The starting antibody Fv sits against an acidic face of an acyl carrier protein from Rhodospirillales, spanning helices and neighboring loops. All structures and binding changes here are computed, not measured.

Target: MHTLKRLMNVFSTVLEIDDETTIKNLEYNTIPKWDSVGHMQLIAAIETEFDILMETEQIIDMNCFDMACSILGDHGIDNITRK

Starting design: VH: EVQLQQSGPELVKPGASVKMSCKASGYTITNRLMHWVKQKPGQGLEWIGYIDPKNGNTKYNEKFKGKATLTSDKSSSTAYMELSSLTSEDSAVYYCARRSSRRYWGQGTLVTVSA VL: DIVMTQSPATLSVTPGDRVSLSCRASQSINSSFHWYRQKSHESPRLLIKYASILESGIPSRFSGSGSGSDFTLSINSVEPEDVGVYYCQNSLDGIMTFGSGTKLEIK

Structure prediction before any mutation:
């Protein structure tokens, strides 16, 4: 499974959203499911899926799907933009 | 606080090899990639590659494959770069940089290749 | 591979001027984009991370904008301490790709 799809699946599962276009445009704290509790669940799910430990500043900075892609790149997760 | 302390300057002859170090403190070295960057005098920054100290995996800029070899030692929190078959084109400052949100850089190691 | 094109190469300004530095990526890189300043005889220092987030300890006169492929660093009132070379950097897919730099100098 492509890295982008793995990340999309994590967002979809944790935030309970199936539509990928919606996920790509979503921002932290703009829907009920992505509040502070949902955020920590999302972080934990990403850390488990990709076997990484995010820094506190990365946790604070991750406010959208594109930022999550950027942060994964900082951890050496490549092929983020490949289909 | 995070610090990256690099080894001192090197004066070396063409054809020789040099190995430099980057010692990390203030964080767990295995949590982040260690990048290496070349800067020739008066010129821009050129990415060499990275090592993941967690597992020893490396990725190189194609230009530096065969020139640079990246290794690390978890027990001493130190990353290493070896440059082989030195020429005058290898004369530069070499930086280590931690790939994180803060993007910490070492102070640089000057390598001068002179006959 | 992704090419980062910076402009202008040199920017000569008077203290107090508002300036803008441009960087363009050859393809979309999301927000995997950062700005650094390198002063003479120093290592690079992070100014802006993820295109628009100001690094802790960097003065608020610095700001970043853009997304995808077209990015701008702005300094709303240049001070003499801002002299140096500014580099943009792509970090997509675990690599580091740098622009050629913009030298900022005081007239």
């Amino acid at each position: 499974m492509h890295t982008l799809k793995r990340l999309m699946n994590v967002f979809s599962t944790v935030l309970e959203i199936d539509d990928e276009t919606t996920i790509k445009n979503l921002e932290y704290n703009t829907i009920p499911k992505w509040d502070s509790v949902g955020h920590m669940q999302l972080i934990a799910a990403i850390e488990t899926e990709f076997d990484i430990l995010m820094e506190t500043e990365q946790i604070i900075d991750m406010n959208c799907f594109d930022m999550a892609c950027s942060i994964l790149g900082d951890h050496g997760i490549d092929n983020i933009t490949r289909k | 606080e995070v610090q990256l302390q690099q080894s001192g300057p090197e004066l070396v002859k063409p054809g020789a090899s040099v190995k430099m170090s980057c010692k990390a403190s203030g964080y767990t070295i295995t949590n982040r990639l260690m990048h290496w960057v070349k800067q020739k005098p008066g010129q821009g920054l050129e990415w060499i590659g990275y090592i993941d100290p967690k597992n020893g995996n490396t990725k190189y800029n194609e230009k530096f494959k065969g020139k640079a070899t990246l290794t690390s030692d978890k027990s001493s929190s130190t990353a290493y770069m070896e440059l082989s078959s030195l020429t005058s084109e290898d004369s530069a400052v070499y930086y280590c940089a931690r790939r994180s949100s803060r993007r910490y850089w070492g102070q640089g190691t000057l390598v001068t290749v002179s006959a | 591979d992704i090419v980062m094109t910076q402009s202008p190469a040199t920017l000569s300004v008077t203290p107090g001027d508002r300036v803008s530095l441009s960087c363009r990526a050859s393809q979309s890189i999301n927000s995997s984009f950062h700005w650094y300043r390198q002063k003479s005889h120093e290592s690079p220092r992070l100014l802006i991370k993820y295109a628009s987030i100001l690094e802790s300890g960097i003065p608020s006169r610095f700001s970043g904008s853009g997304s995808g492929s077209d990015f701008t660093l702005s300094i709303n009132s240049v001070e003499p301490e801002d002299v140096g070379v500014y580099y943009c950097q792509n970090s997509l897919d675990g690599i580091m790709t740098f622009g050629s730099g913009t030298k900022l100098e005081i007239k």

Numbering is sequential along each chain. Heavy-chain arginines and lysines pair with target D51, E55, E57, D74 and D78, while the light chain covers the helix around target S70 and the loop through T81.

## Mutant 1

Q: For tighter binding, is S to F at heavy-chain position 100, with S to V at light-chain position 32, worth synthesizing?

A: Probably not; predicted binding looks unchanged, so the start stays. Heavy-chain F100 packs against target D74, where serine only grazed E55, but light-chain V32 loses the hydrogen bonds to target S70. The pose shifts, and gains may offset losses.

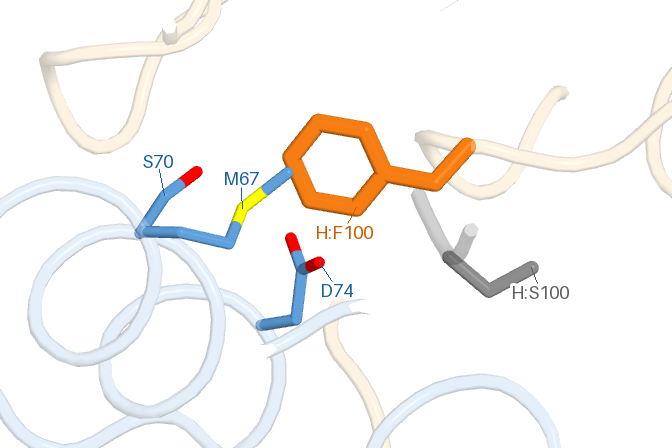
S to F at heavy-chain position 100, with the old binder overlaid on the new pose: old side chain gray, new orange, and target M67, S70 and D74 blue. Dashes in these pictures mark polar contacts in a single prediction; the text follows the consensus of the predictions, so the two can differ.

## Mutant 2

Q: Should I expect S to Y at heavy-chain position 101, with I to V at light-chain position 53, to change binding?

A: Yes, for the worse, by prediction. Heavy-chain S101 hydrogen-bonds to target E55 and E57, and light-chain I53 rests against target D61. Tyrosine may crowd the glutamates, but the mutant cannot be placed reliably.

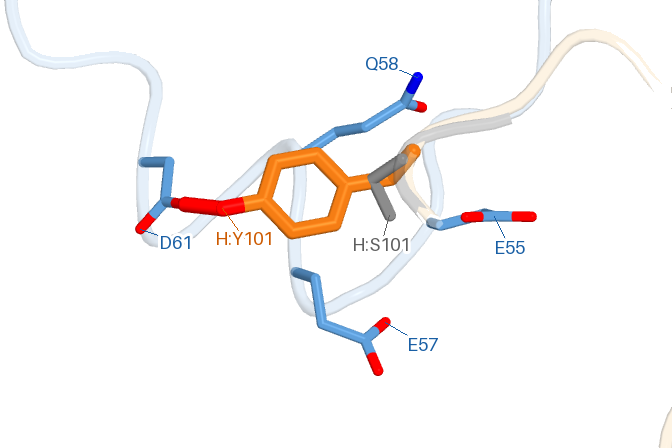
S to Y at heavy-chain position 101, with target E55, E57, Q58 and D61.

## Mutant 3

Q: Does N to Y at heavy-chain position 31, with Y to I at light-chain position 50, lose or gain affinity?

A: It loses predicted affinity, and its pose is uncertain. Heavy-chain N31 makes little contact, whereas light-chain Y50 covers target M67, S70 and I71 and hydrogen-bonds to D74. Losing that ring and hydroxyl plausibly hurts.

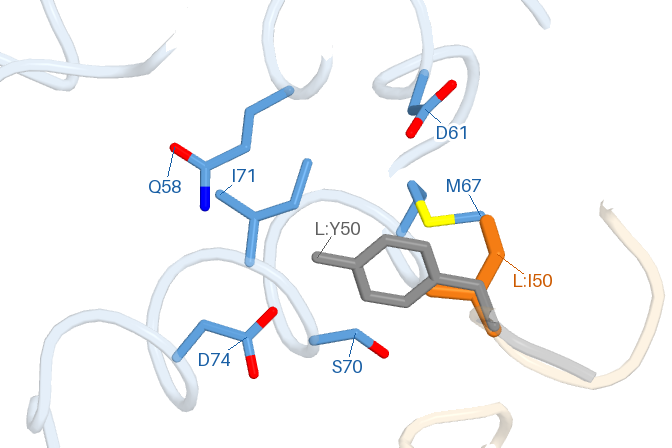
Y to I at light-chain position 50, overlaid on the earlier pose, with target M67, S70, I71 and D74.

## Mutant 4

Q: What do N to I at position 30 and D to N at position 93, both light-chain, do to the complex?

A: They are predicted to strengthen it, making this the best design so far. Light-chain position 30 still meets target D66, and light-chain N93 keeps the hydrogen bonds to the target backbone at N79 and I80. These similar contacts leave the gain unexplained.

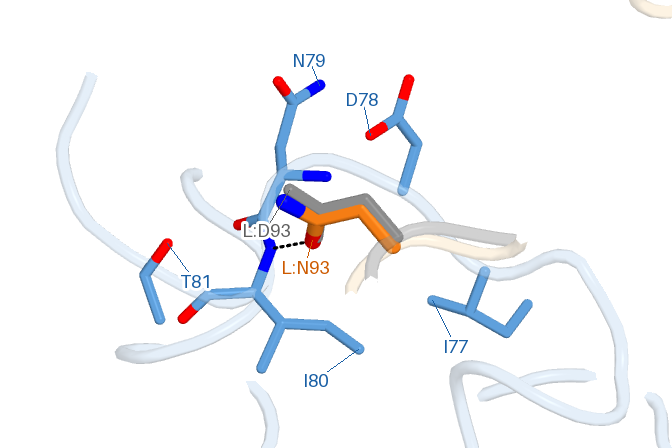
D to N at light-chain position 93, with target D78, N79 and I80.

## Mutant 5

Q: Is L to M at position 33 with S to D at position 101, both heavy-chain, worth making?

A: No, it is expected to bind worse. Heavy-chain M33 only brushes target H75 and G76, where leucine packed. Heavy-chain D101 trades serine's hydrogen bonds for a negative charge beside target E55, probably causing repulsion.

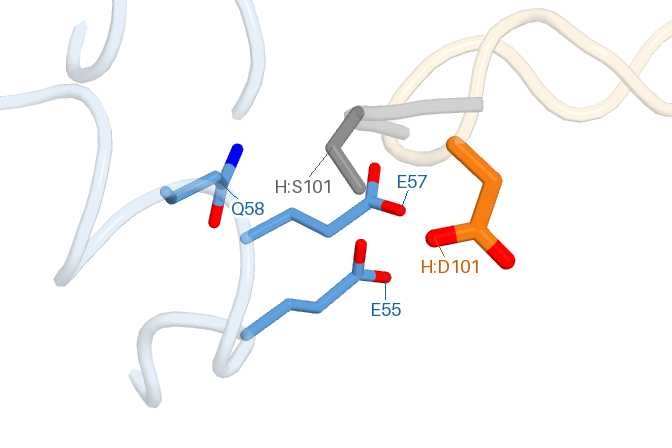
S to D at heavy-chain position 101, with target E55, E57 and Q58.

## Mutant 6

Q: Will L to Y at heavy-chain position 33, with S to N at light-chain position 31, leave binding intact or change it?

A: Change it, with far worse predicted binding and no dependable pose. Light-chain S31 scarcely reaches target S70. Tyrosine may be too bulky where heavy-chain L33 meets target H75 and G76.

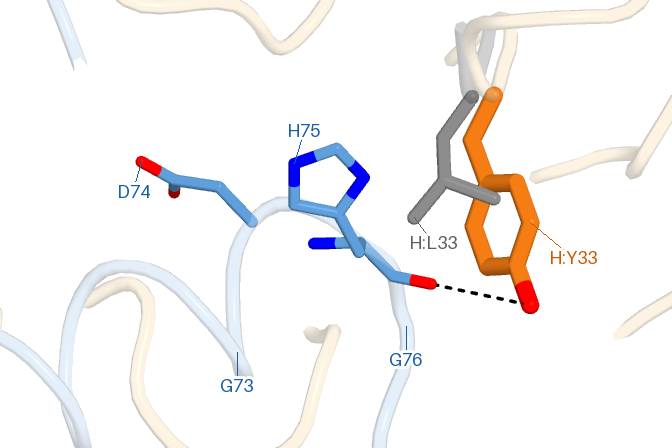
L to Y at heavy-chain position 33, with target H75 and G76.

## Mutant 7

Q: Could you tell me whether R to N at heavy-chain position 98, with N to D at light-chain position 93, loses or gains affinity?

A: It gains predicted affinity, and both mutations carry forward. Heavy-chain N98 gives up a salt bridge to target E55, while the restored light-chain D93 keeps asparagine's contacts. The contacts do not account for the improvement.

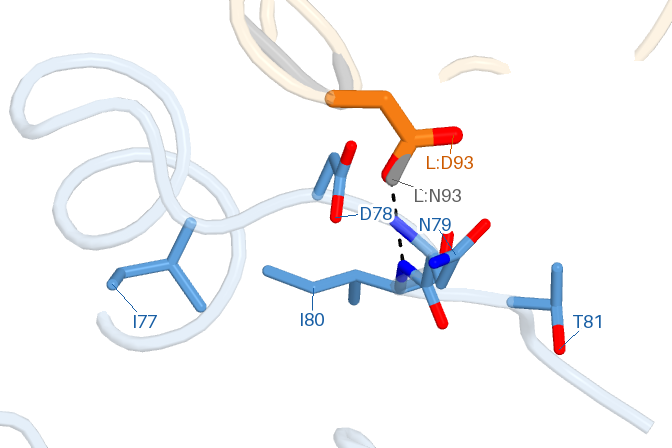
N to D at light-chain position 93, with target D78, N79 and I80.

## Mutant 8

Q: How do S to G at position 31 and L to F at position 92, both light-chain, affect the complex?

A: They greatly weaken the modelled complex. The original residues only skim target S70 and I80, respectively, and without a trustworthy new pose the cause is unclear.

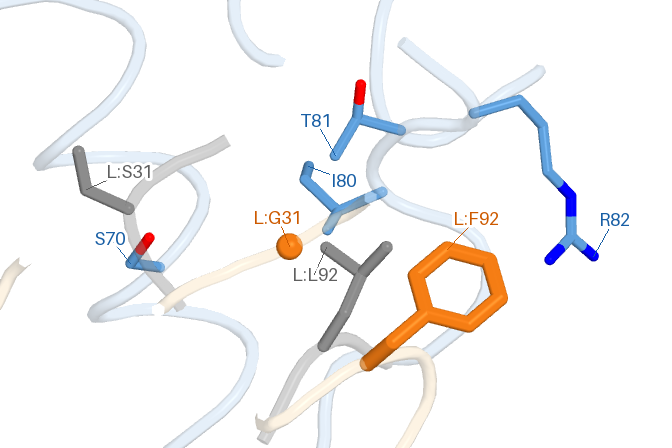
Light-chain L to F at position 92 and S to G at position 31, with target S70, I80 and T81.

## Mutant 9

Q: Is S to Y at heavy-chain position 100, with S to N at light-chain position 32, worth synthesizing?

A: No, predicted binding is far worse. Heavy-chain Y100 adds packing against target E55 and Q58, and light-chain N32 still bonds to target S70. However, heavy-chain S101 loses its backbone hydrogen bond to target E55, and heavy-chain R103 its salt bridge to target D74. The larger side chains may displace their neighbors.

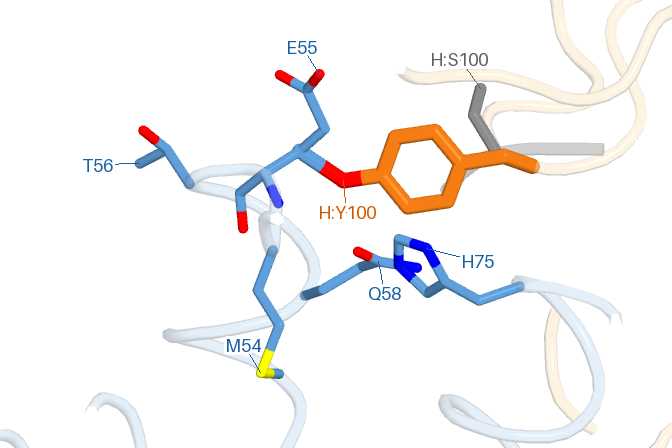
S to Y at heavy-chain position 100, with target E55 and Q58.

## Mutant 10

Q: Should I expect S to R at heavy-chain position 101, with G to A at light-chain position 94, to alter binding?

A: Yes, the prediction is much worse. Heavy-chain R101 gains a salt bridge to target D61, and light-chain A94 gains contacts with target G76 and D78. Losing serine's side-chain hydrogen bonds to target E55 and E57 may outweigh these additions.

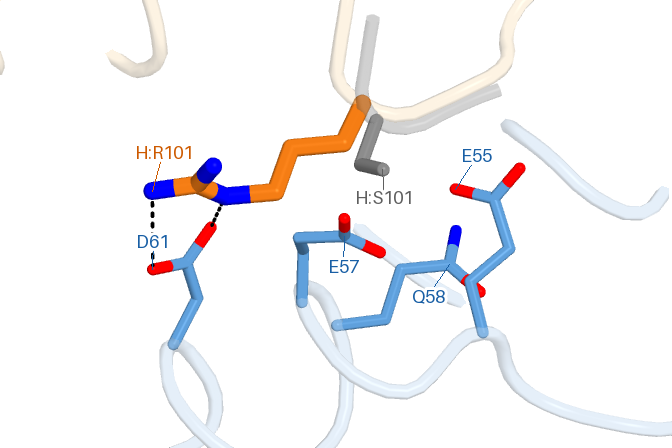
S to R at heavy-chain position 101, with target E55, E57 and D61.

## Mutant 11

Q: Does affinity rise or fall with L to F at position 33 and S to R at position 101, both heavy-chain?

A: Predicted affinity falls sharply, and no pose is convincing. Added bulk could disturb both leucine's fit against target H75 and G76 and serine's bonds to target E55 and E57.

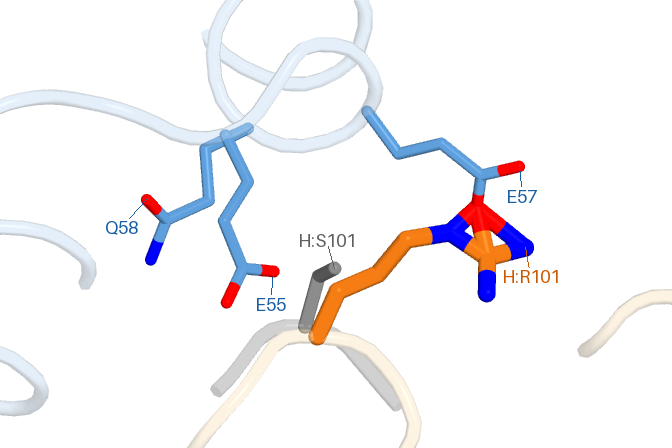
S to R at heavy-chain position 101, with target E55, E57 and Q58.

## Mutant 12

Q: What do R to E at position 99 and R to F at position 102, both heavy-chain, do to binding strength?

A: They are predicted to weaken it severely. The arginines lay against target D74 and E57, respectively. Now heavy-chain F102 finds no stable contact, and heavy-chain E99 sits near target E55 and E57, which likely repel it.

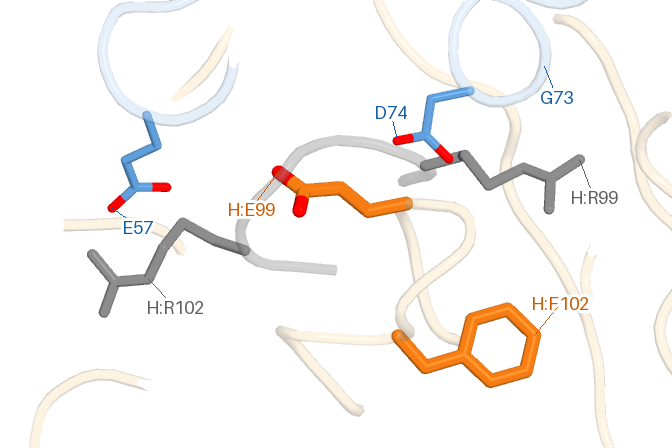
Heavy-chain R to E at position 99 and R to F at position 102, with target E57, G73 and D74.

## Mutant 13

Q: Is I to Q at position 30 with D to T at position 93, both light-chain, worth making?

A: No, computed binding is worse. Light-chain Q30 loosens the packing against target D66, and light-chain T93 loses the hydrogen bonds to the target backbone at N79 and I80. Threonine may lack the reach that aspartate and asparagine share.

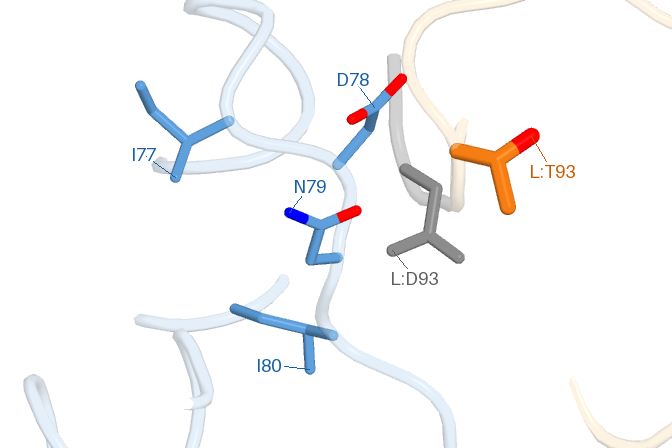
D to T at light-chain position 93, with target D78, N79 and I80.

## Mutant 14

Q: Will S to K at heavy-chain position 100, with S to Q at light-chain position 32, preserve binding or change it?

A: Change it, much for the worse in the prediction. Heavy-chain S100 hardly meets target E55, while light-chain S32 hydrogen-bonds to target S70. Glutamine may be too long there, though the new pose is unresolved.

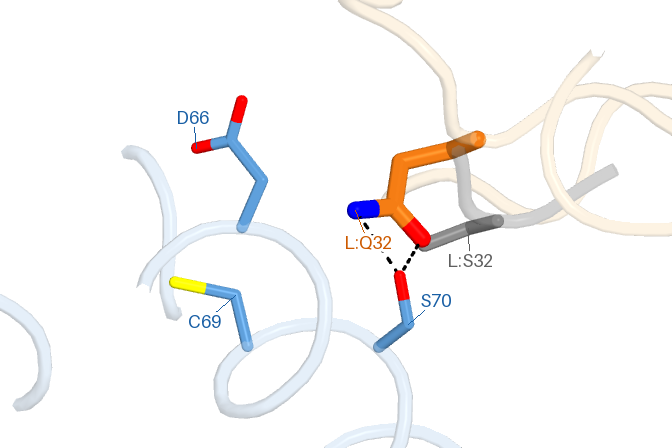
S to Q at light-chain position 32, with target D66, C69 and S70.

## Mutant 15

Q: Does R to Y at heavy-chain position 32, with S to Q at light-chain position 31, lose or gain affinity?

A: It gains predicted affinity and becomes the best design so far. Heavy-chain Y32 still lies against target E55, with a hydrogen bond replacing the salt bridge. Light-chain Q31 brushes target C64, D66 and M67 as well as S70, and light-chain I30 adds packing against target C69. Broader coverage of this helix may help.

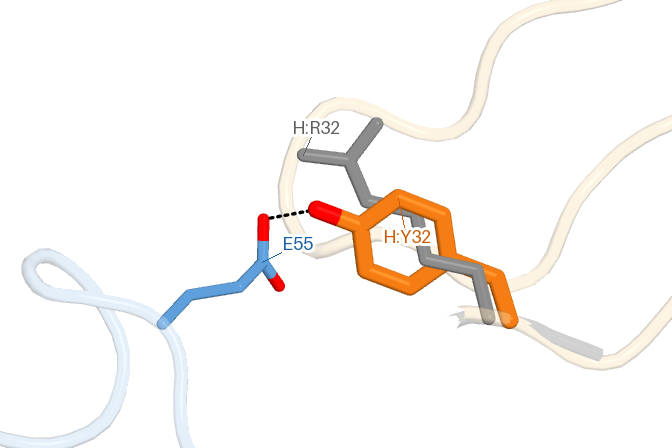
R to Y at heavy-chain position 32, with target E55.

## Mutant 16

Q: What happens to the complex with S to G at position 100 and S to R at position 101, both heavy-chain?

A: Its predicted strength drops steeply. Heavy-chain position 100 remains marginal, while heavy-chain R101 loses serine's hydrogen bond to target E57. Light-chain E55 also comes close to target E57, possibly adding repulsion.

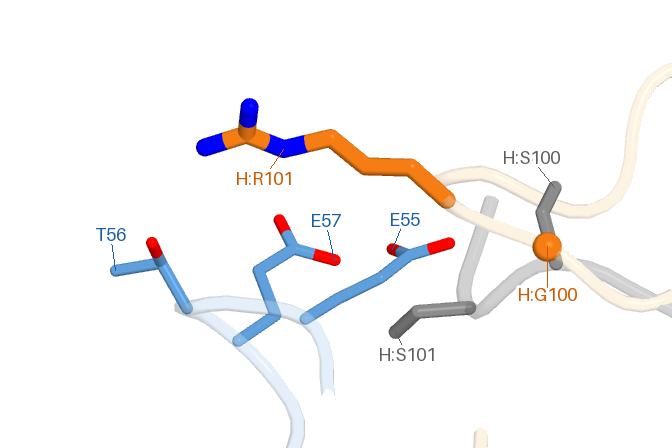
Heavy-chain S to R at position 101 and S to G at position 100, with target E55, T56 and E57.

## Mutant 17

Q: Is N to E at position 57 with R to L at position 99, both heavy-chain, worth synthesizing?

A: No, it is predicted to bind worse. Heavy-chain position 57 has no lasting contact either way. Heavy-chain L99 still touches target D74 but cannot form arginine's salt bridge, a likely cost.

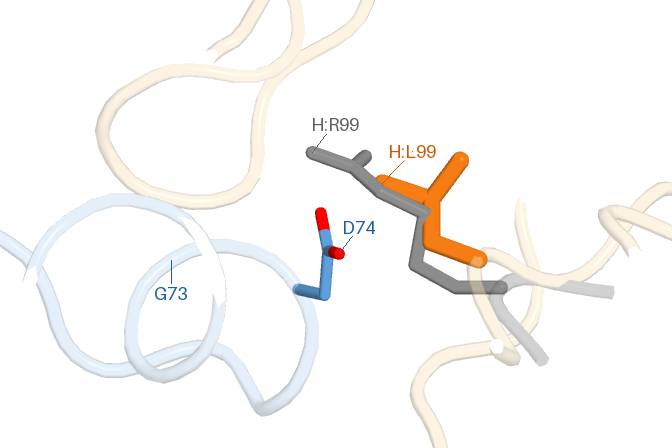
R to L at heavy-chain position 99, with target G73 and D74.

## What the target wants

Mutant 15 is the overall best, differing from the start by heavy-chain Y32 and N98 and light-chain I30 and Q31. Its predicted binding is far better than the start's, with moderate confidence in the interface.

Final design: VH: EVQLQQSGPELVKPGASVKMSCKASGYTITNYLMHWVKQKPGQGLEWIGYIDPKNGNTKYNEKFKGKATLTSDKSSSTAYMELSSLTSEDSAVYYCANRSSRRYWGQGTLVTVSA VL: DIVMTQSPATLSVTPGDRVSLSCRASQSIIQSFHWYRQKSHESPRLLIKYASILESGIPSRFSGSGSGSDFTLSINSVEPEDVGVYYCQNSLDGIMTFGSGTKLEIK

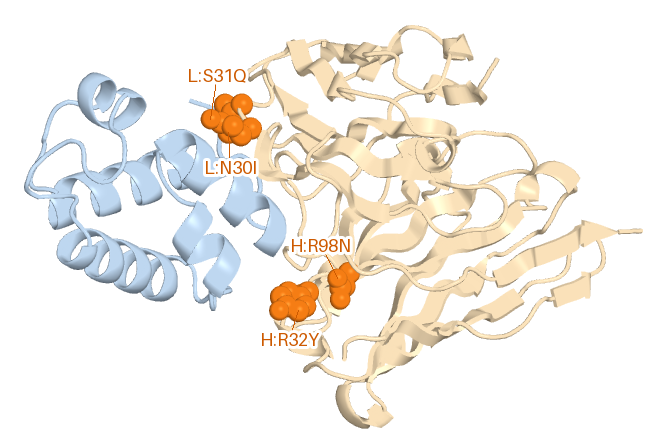
The final complex, with the target pale blue, the binder pale orange and side chains that differ from the start as orange spheres.

Because mutations come in pairs, preferences at single positions are inferences. The predictions favor well-placed positive charge: heavy-chain R99 and R103 at target D74, heavy-chain K59 at target D78, and light-chain K49 at target E57. They also favor compact hydrogen-bonding residues: heavy-chain S101 at target E55 and E57, light-chain S32 at target S70, and D or N at light-chain position 93 for the target backbone at N79 and I80. Heavy-chain L33 and light-chain I30 supply aliphatic packing, while heavy-chain Y32 and light-chain Y50 combine packing with hydrogen bonds.

The predictions disfavor acids at heavy-chain positions 99 and 101, aromatics at heavy-chain position 33, and longer amides at light-chain position 32. They also disfavor bulk at heavy-chain position 101, even arginine, despite the acidic surface opposite it.